# Side-chain replacements in a minibinder against a CoA-binding domain-containing protein

The target was a CoA-binding domain-containing protein, or possibly one domain of it.

Target sequence: MENEEEVIKEVLLKYKNIATVGFSKDPSKAAFQVPKFLMDHGYNVIPVNPSASEILGKKSYPSILDVPDKVEIVEIFRPSNEVPKIVDQVLERVKKVGDVKVIWMQEGIRNDEAAEKARKAGLVVIQDRCMYKEYMKKIFNVNNPPPVSSLKNS

Starting minibinder: DWYDEFYASVSPEAQRRLDAIFARLRAAGDREAERWFRSQLRALYEARGYLSRRQRLRALDNLLREMEEQ

Every structure and every verdict on binding here was computed, and none was measured.

Candidate 1. With W36->Q, the binder was predicted to grip the target far worse than the starting design, which remained the incumbent. The tryptophan, on the binder's third helix, had rested against the target's L13, K16 and Y43. Glutamine gave no reliable pose, so its contacts could not be read, but a smaller, polar side chain was probably a poor substitute for a broad ring on this patch.

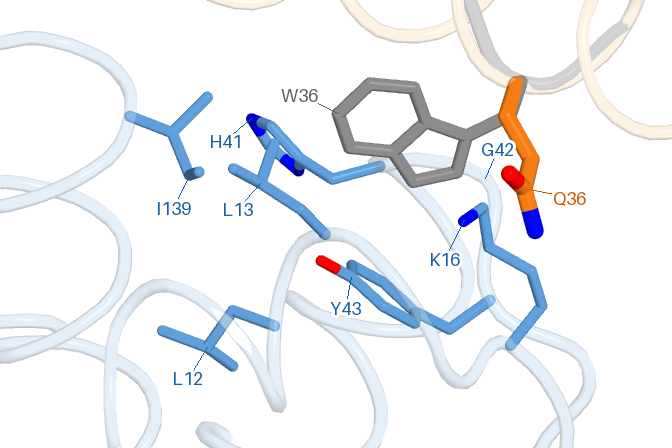
W36->Q laid onto the earlier pose near target L13, K16 and Y43, with the old side chain gray, the new one orange and target residues blue. Here and below, any dashes link polar atoms that lie close in one sampled model; only those that persist from model to model count as bonds in the text.

Candidate 2. Within the binder's third helix, Q40->M decreased predicted affinity and was set aside. Glutamine had hydrogen bonded to the backbone of target H41 and to target Y135, against which it also packed. Methionine only grazed the target's L13, H41, Y135 and I139. Elsewhere, binder Y50 reached target M136, while binder W36 lost target L13. Methionine seemingly kept glutamine's bulk without the polar bonds that helped accommodate it.

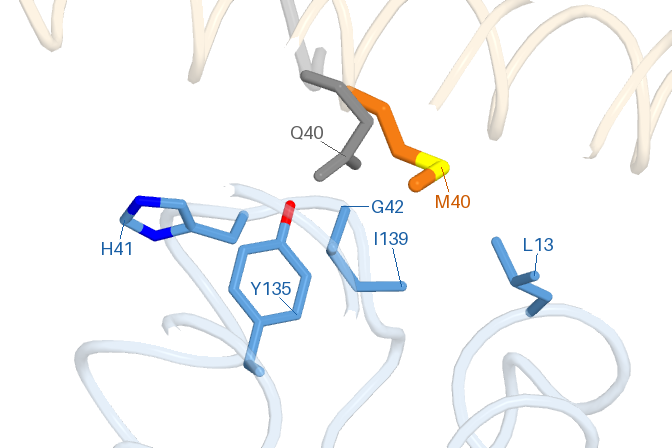
Q40->M beside target L13, H41, Y135 and I139.

Candidate 3. Here is what L51->Y did to the binder: it sharply lowered computed affinity, leaving the incumbent in place. The leucine sat in the loop between the third and fourth helices and leaned on target V142. With tyrosine, the binder could not be placed with confidence. A rigid ring tipped with a hydroxyl may have been the wrong shape for this nonpolar spot.

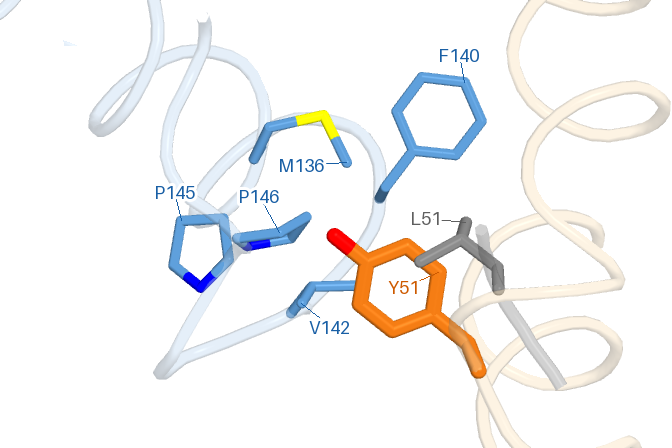
L51->Y with target M136, F140, V142 and P146.

Candidate 4. The replacement L63->W underperformed the incumbent by a wide margin in the prediction and was dropped. This leucine on the fourth helix had only brushed target I139, and tryptophan yielded no trustworthy complex. So light a contact explained little, although the large ring might have crowded the interface or the binder's own helices.

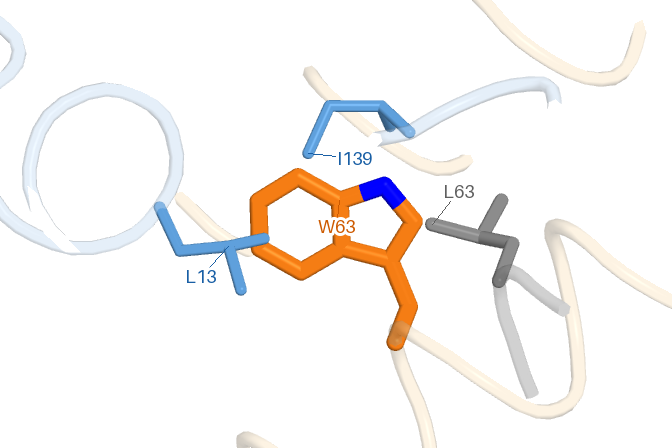
L63->W near target L13 and I139.

Candidate 5. With E66->I, the binder was expected to grip the target better, and this design became the incumbent. Glutamate, on the fourth helix, had packed against target K9 and L13 and formed a salt bridge with that lysine. Isoleucine kept the packing and added target I139. Binder L63 also settled against target F140, while binder E32 left target K16. Covering the hydrophobic surface around L13 and I139 was apparently worth more than the charge pair.

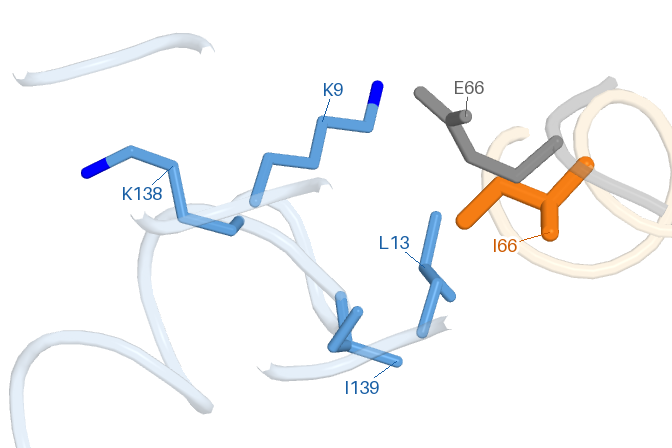
E66->I among target K9, L13, K138 and I139.

Candidate 6. Within the binder's loop, L51->V greatly decreased modelled affinity and was not kept. In the incumbent, the leucine touched target M136 as well as V142, whereas the valine variant had no dependable pose. Valine is hydrophobic too, but it is shorter and branches closer to the backbone, so it plausibly could not span the same surface.

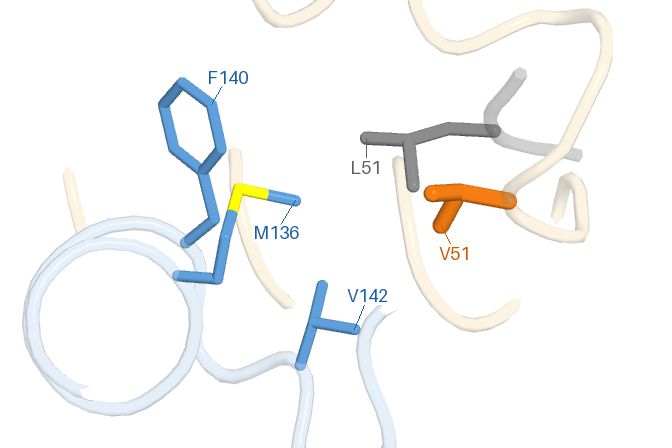
L51->V facing target M136, F140 and V142.

Candidate 7. What R65->A did was leave predicted affinity about unchanged, so the incumbent kept its arginine. Neither side chain at this fourth-helix position made a lasting contact with the target. That probably explained why a long, charged residue could be removed with so little effect, even right beside binder I66.

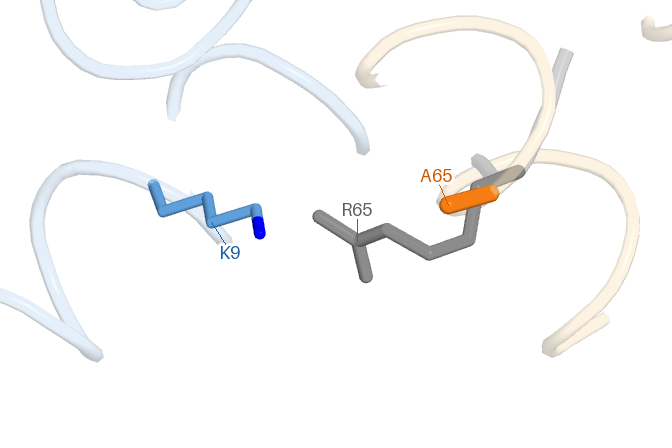
R65->A shown with target K9.

Candidate 8. Set against the incumbent, A43->L fell far behind in computed binding and was discarded. Alanine, on the binder's third helix, had rested on target H41. Leucine touched that histidine along with the target's F37, Y135 and F140. The added contacts looked attractive, but they may have reflected a side chain wedged among rings that left it too little room.

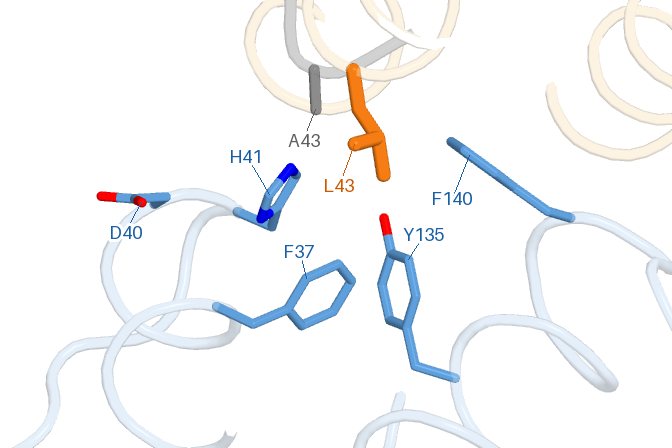
A43->L amid target F37, H41, Y135 and F140.

Candidate 9. With A43->G, the binder gripped the target better in the prediction, and the glycine joined I66 in a new incumbent. Where alanine had packed against target H41, glycine merely skimmed H41 and F140. Glycine usually costs a helix some stability, and no new packing accounted for the gain. Read alongside the leucine result, it suggested that even a methyl group hindered the helix from seating comfortably here.

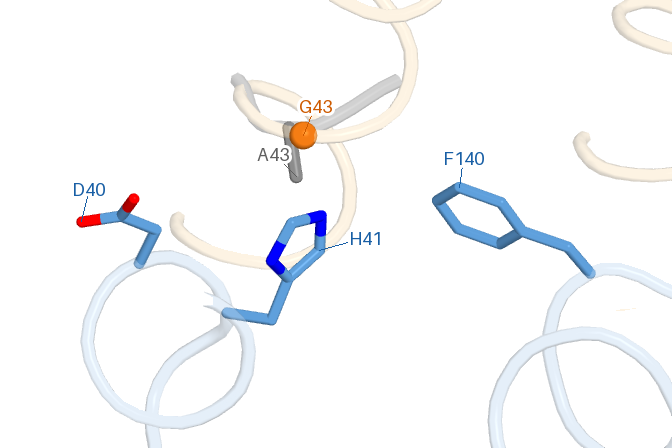
A43->G opposite target D40, H41 and F140.

Candidate 10. Within the binder, W36->V decreased expected affinity, and the tryptophan stayed. Its ring had covered target L13, K16 and G42, of which valine retained only K16. Binder R35 gained a hydrogen bond to the backbone of target G42, but binder Q40 lost its bond to the backbone of target H41 and its packing against Y135. As with glutamine, the likely problem was losing the ring's breadth, which a small hydrophobic group could not supply.

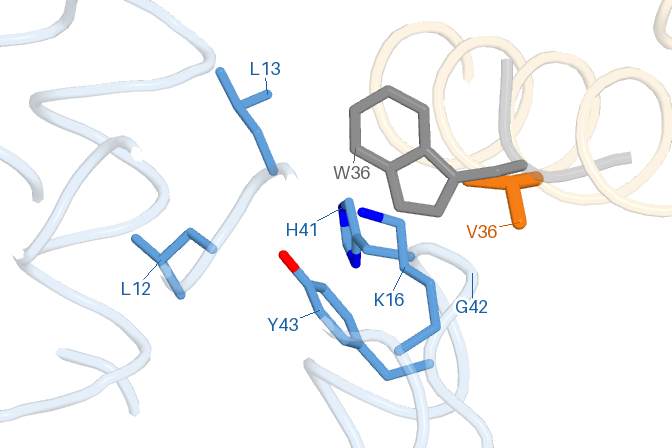
W36->V alongside target L13, K16, G42 and Y43.

Candidate 11. Here is what Q40->I did: it lowered predicted affinity steeply, and the incumbent held. Isoleucine gave up glutamine's hydrogen bonds to target H41 and Y135 and lay against target F140 instead. Like methionine, it put a sizeable nonpolar group at this site, and its branch next to the backbone may have made it especially awkward to fit.

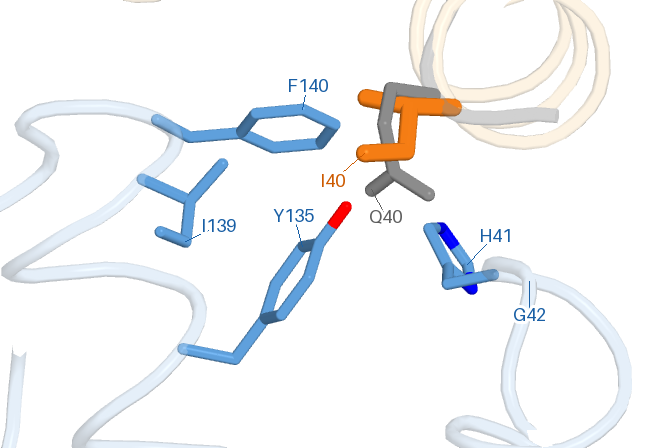
Q40->I with target H41, Y135, I139 and F140.

Candidate 12. The replacement G43->T ranked far below the incumbent in modelled binding and went no further. Glycine had hardly met target H41 and F140, while threonine packed against them and hydrogen bonded to the histidine. Binder W36 picked up target I139 and binder Q40 picked up F140, but binder L51 lost target M136. Even a new hydrogen bond did not appear to repay the cost of filling this space.

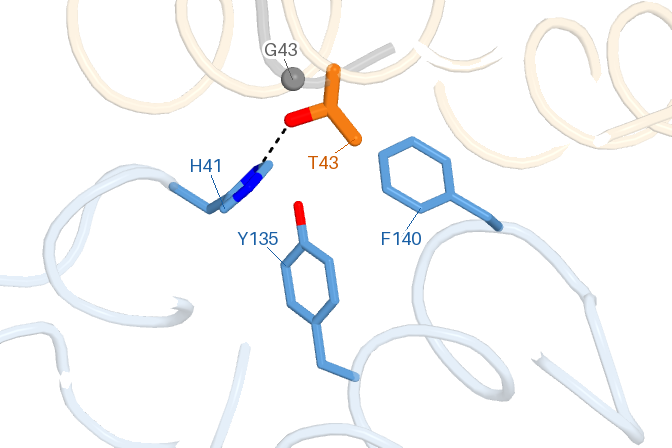
G43->T next to target H41, Y135 and F140.

Candidate 13. With L51->M, the binder was predicted to hold the target far less well, so leucine was retained. Methionine kept the contact with target V142 but let go of M136, and the neighbouring binder Y50 came away from target P146. This is normally a mild replacement. Together with tyrosine and valine, it implied that the loop depended on leucine's particular shape as well as its hydrophobicity.

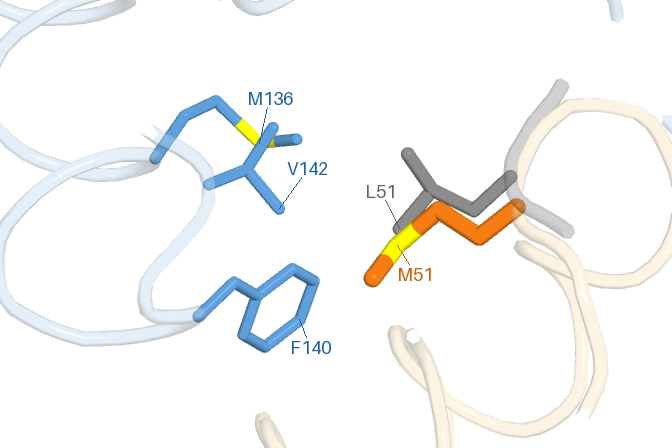
L51->M beside target M136, F140 and V142.

Candidate 14. Within the binder, Q40->A increased predicted affinity and was carried forward with G43 and I66. Alanine made none of glutamine's hydrogen bonds and only glanced off target Y135 and F140. The gains appeared nearby: binder W36 now packed against target Y43 and hydrogen bonded to it, and binder E32 returned to target K16. A small residue may have let the third helix settle in a way that glutamine, methionine and isoleucine had not allowed.

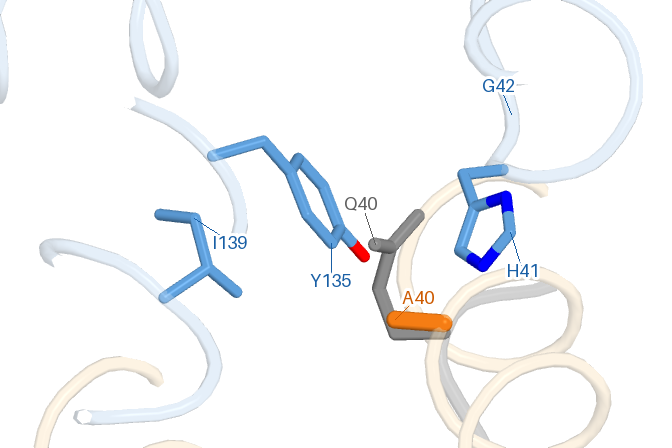
Q40->A near target H41, G42, Y135 and I139.

Candidate 15. What E46->Q did was keep computed affinity roughly level, and the incumbent stood. Glutamate, late in the third helix, had no consistent partner on the target, and glutamine came only faintly into contact with target N153. The negative charge seemed to matter little at this edge of the interface.

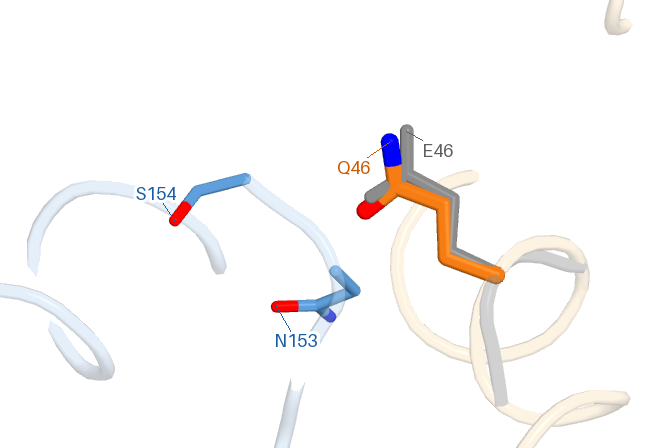
E46->Q shown with target N153 and S154.

Candidate 16. Compared with the incumbent, G43->Y did far worse in predicted binding and was rejected. Tyrosine pressed against target H41, M136 and F140, where glycine had made only the lightest contact with H41 and F140. Binder W36 gained target Y135 and binder A40 gained F140, yet binder L51 again lost target M136. The ring probably intruded on the loop's seat, and it fitted the pattern of leucine and threonine, in which bulk at this position was costly.

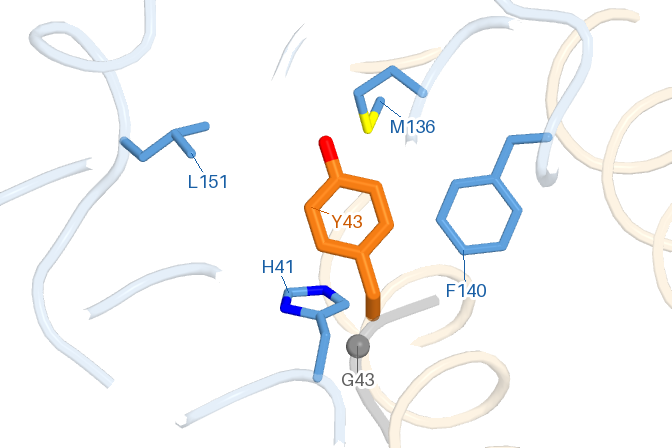
The binder's G43->Y among target H41, M136, F140 and L151.

Candidate 17. With I66->P, the binder's modelled grip was much weaker, and isoleucine stayed. Of the target's K9, L13 and I139, proline held only L13, and the whole pose shifted. Binder S39 hydrogen bonded to the backbone of target G42, and binder A47 and L51 met target F140, but binder W36 lost its hold on target L13 and Y43. Proline lacks the backbone hydrogen that a helix normally uses, so it may have distorted the fourth helix besides covering less surface.

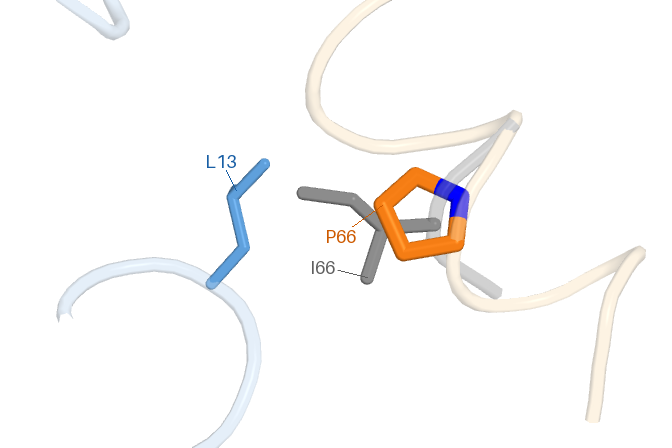
I66->P near target L13, with the old binder laid onto the new pose.

Candidate 18. Within the binder's fourth helix, N62->S did not appreciably alter expected affinity and was not adopted. Asparagine had hydrogen bonded to the backbone of target K138 and I139 and rested against N141. Serine kept only the bond to I139, while binder L63 gained contact with target F140. Either the lost contacts contributed little or the new packing made up for them.

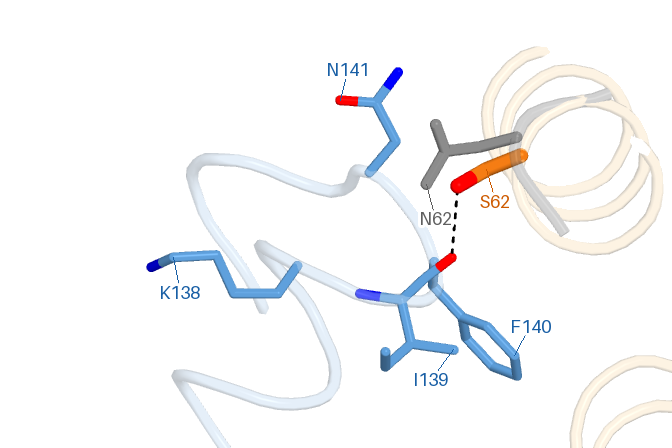
N62->S with target K138, I139, F140 and N141.

The best design overall was candidate 14, which carried Q40->A + A43->G + E66->I. It was predicted to bind far better than the starting design, and its interface was modelled with confidence.

Final sequence: DWYDEFYASVSPEAQRRLDAIFARLRAAGDREAERWFRSALRGLYEARGYLSRRQRLRALDNLLRIMEEQ

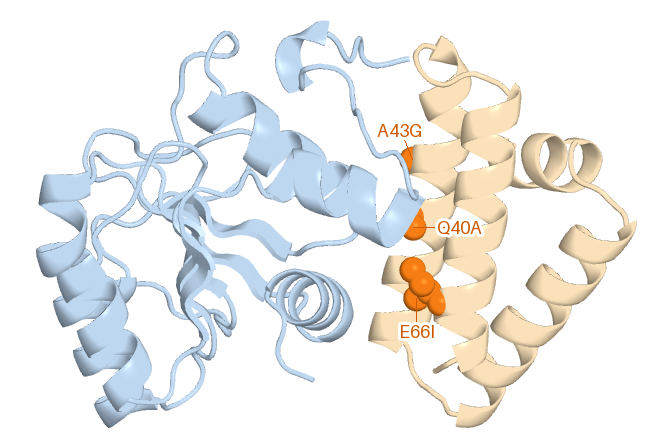
The whole final complex, with the target pale blue, the binder pale orange and the side chains that differ from the start as orange spheres.

Against this target, the predictions favored well-fitted hydrophobic side chains at binder positions 36, 51 and 66. Position 36 did best with tryptophan, whose ring spread over target L13, K16, G42, Y43 and I139 and hydrogen bonded to that tyrosine. Position 51 called for leucine against target M136 and V142, and position 66 preferred isoleucine on target K9, L13 and I139 to a salt-bridging glutamate. Around these, binder L44 and A59 met target F140, and binder Y50 lay on target P146 and L151, although no candidate tested those residues.

Where the third helix passed target H41, Y135 and F140, the predictions favored very small residues: alanine at binder position 40 and glycine at 43. Binder positions 46, 62 and 65 tolerated the replacements tried. The things to avoid were shrinking the side chain at 36, reshaping the leucine at 51, placing tryptophan at 63 or proline at 66, and putting bulk at 40 or 43, even when it brought new contacts.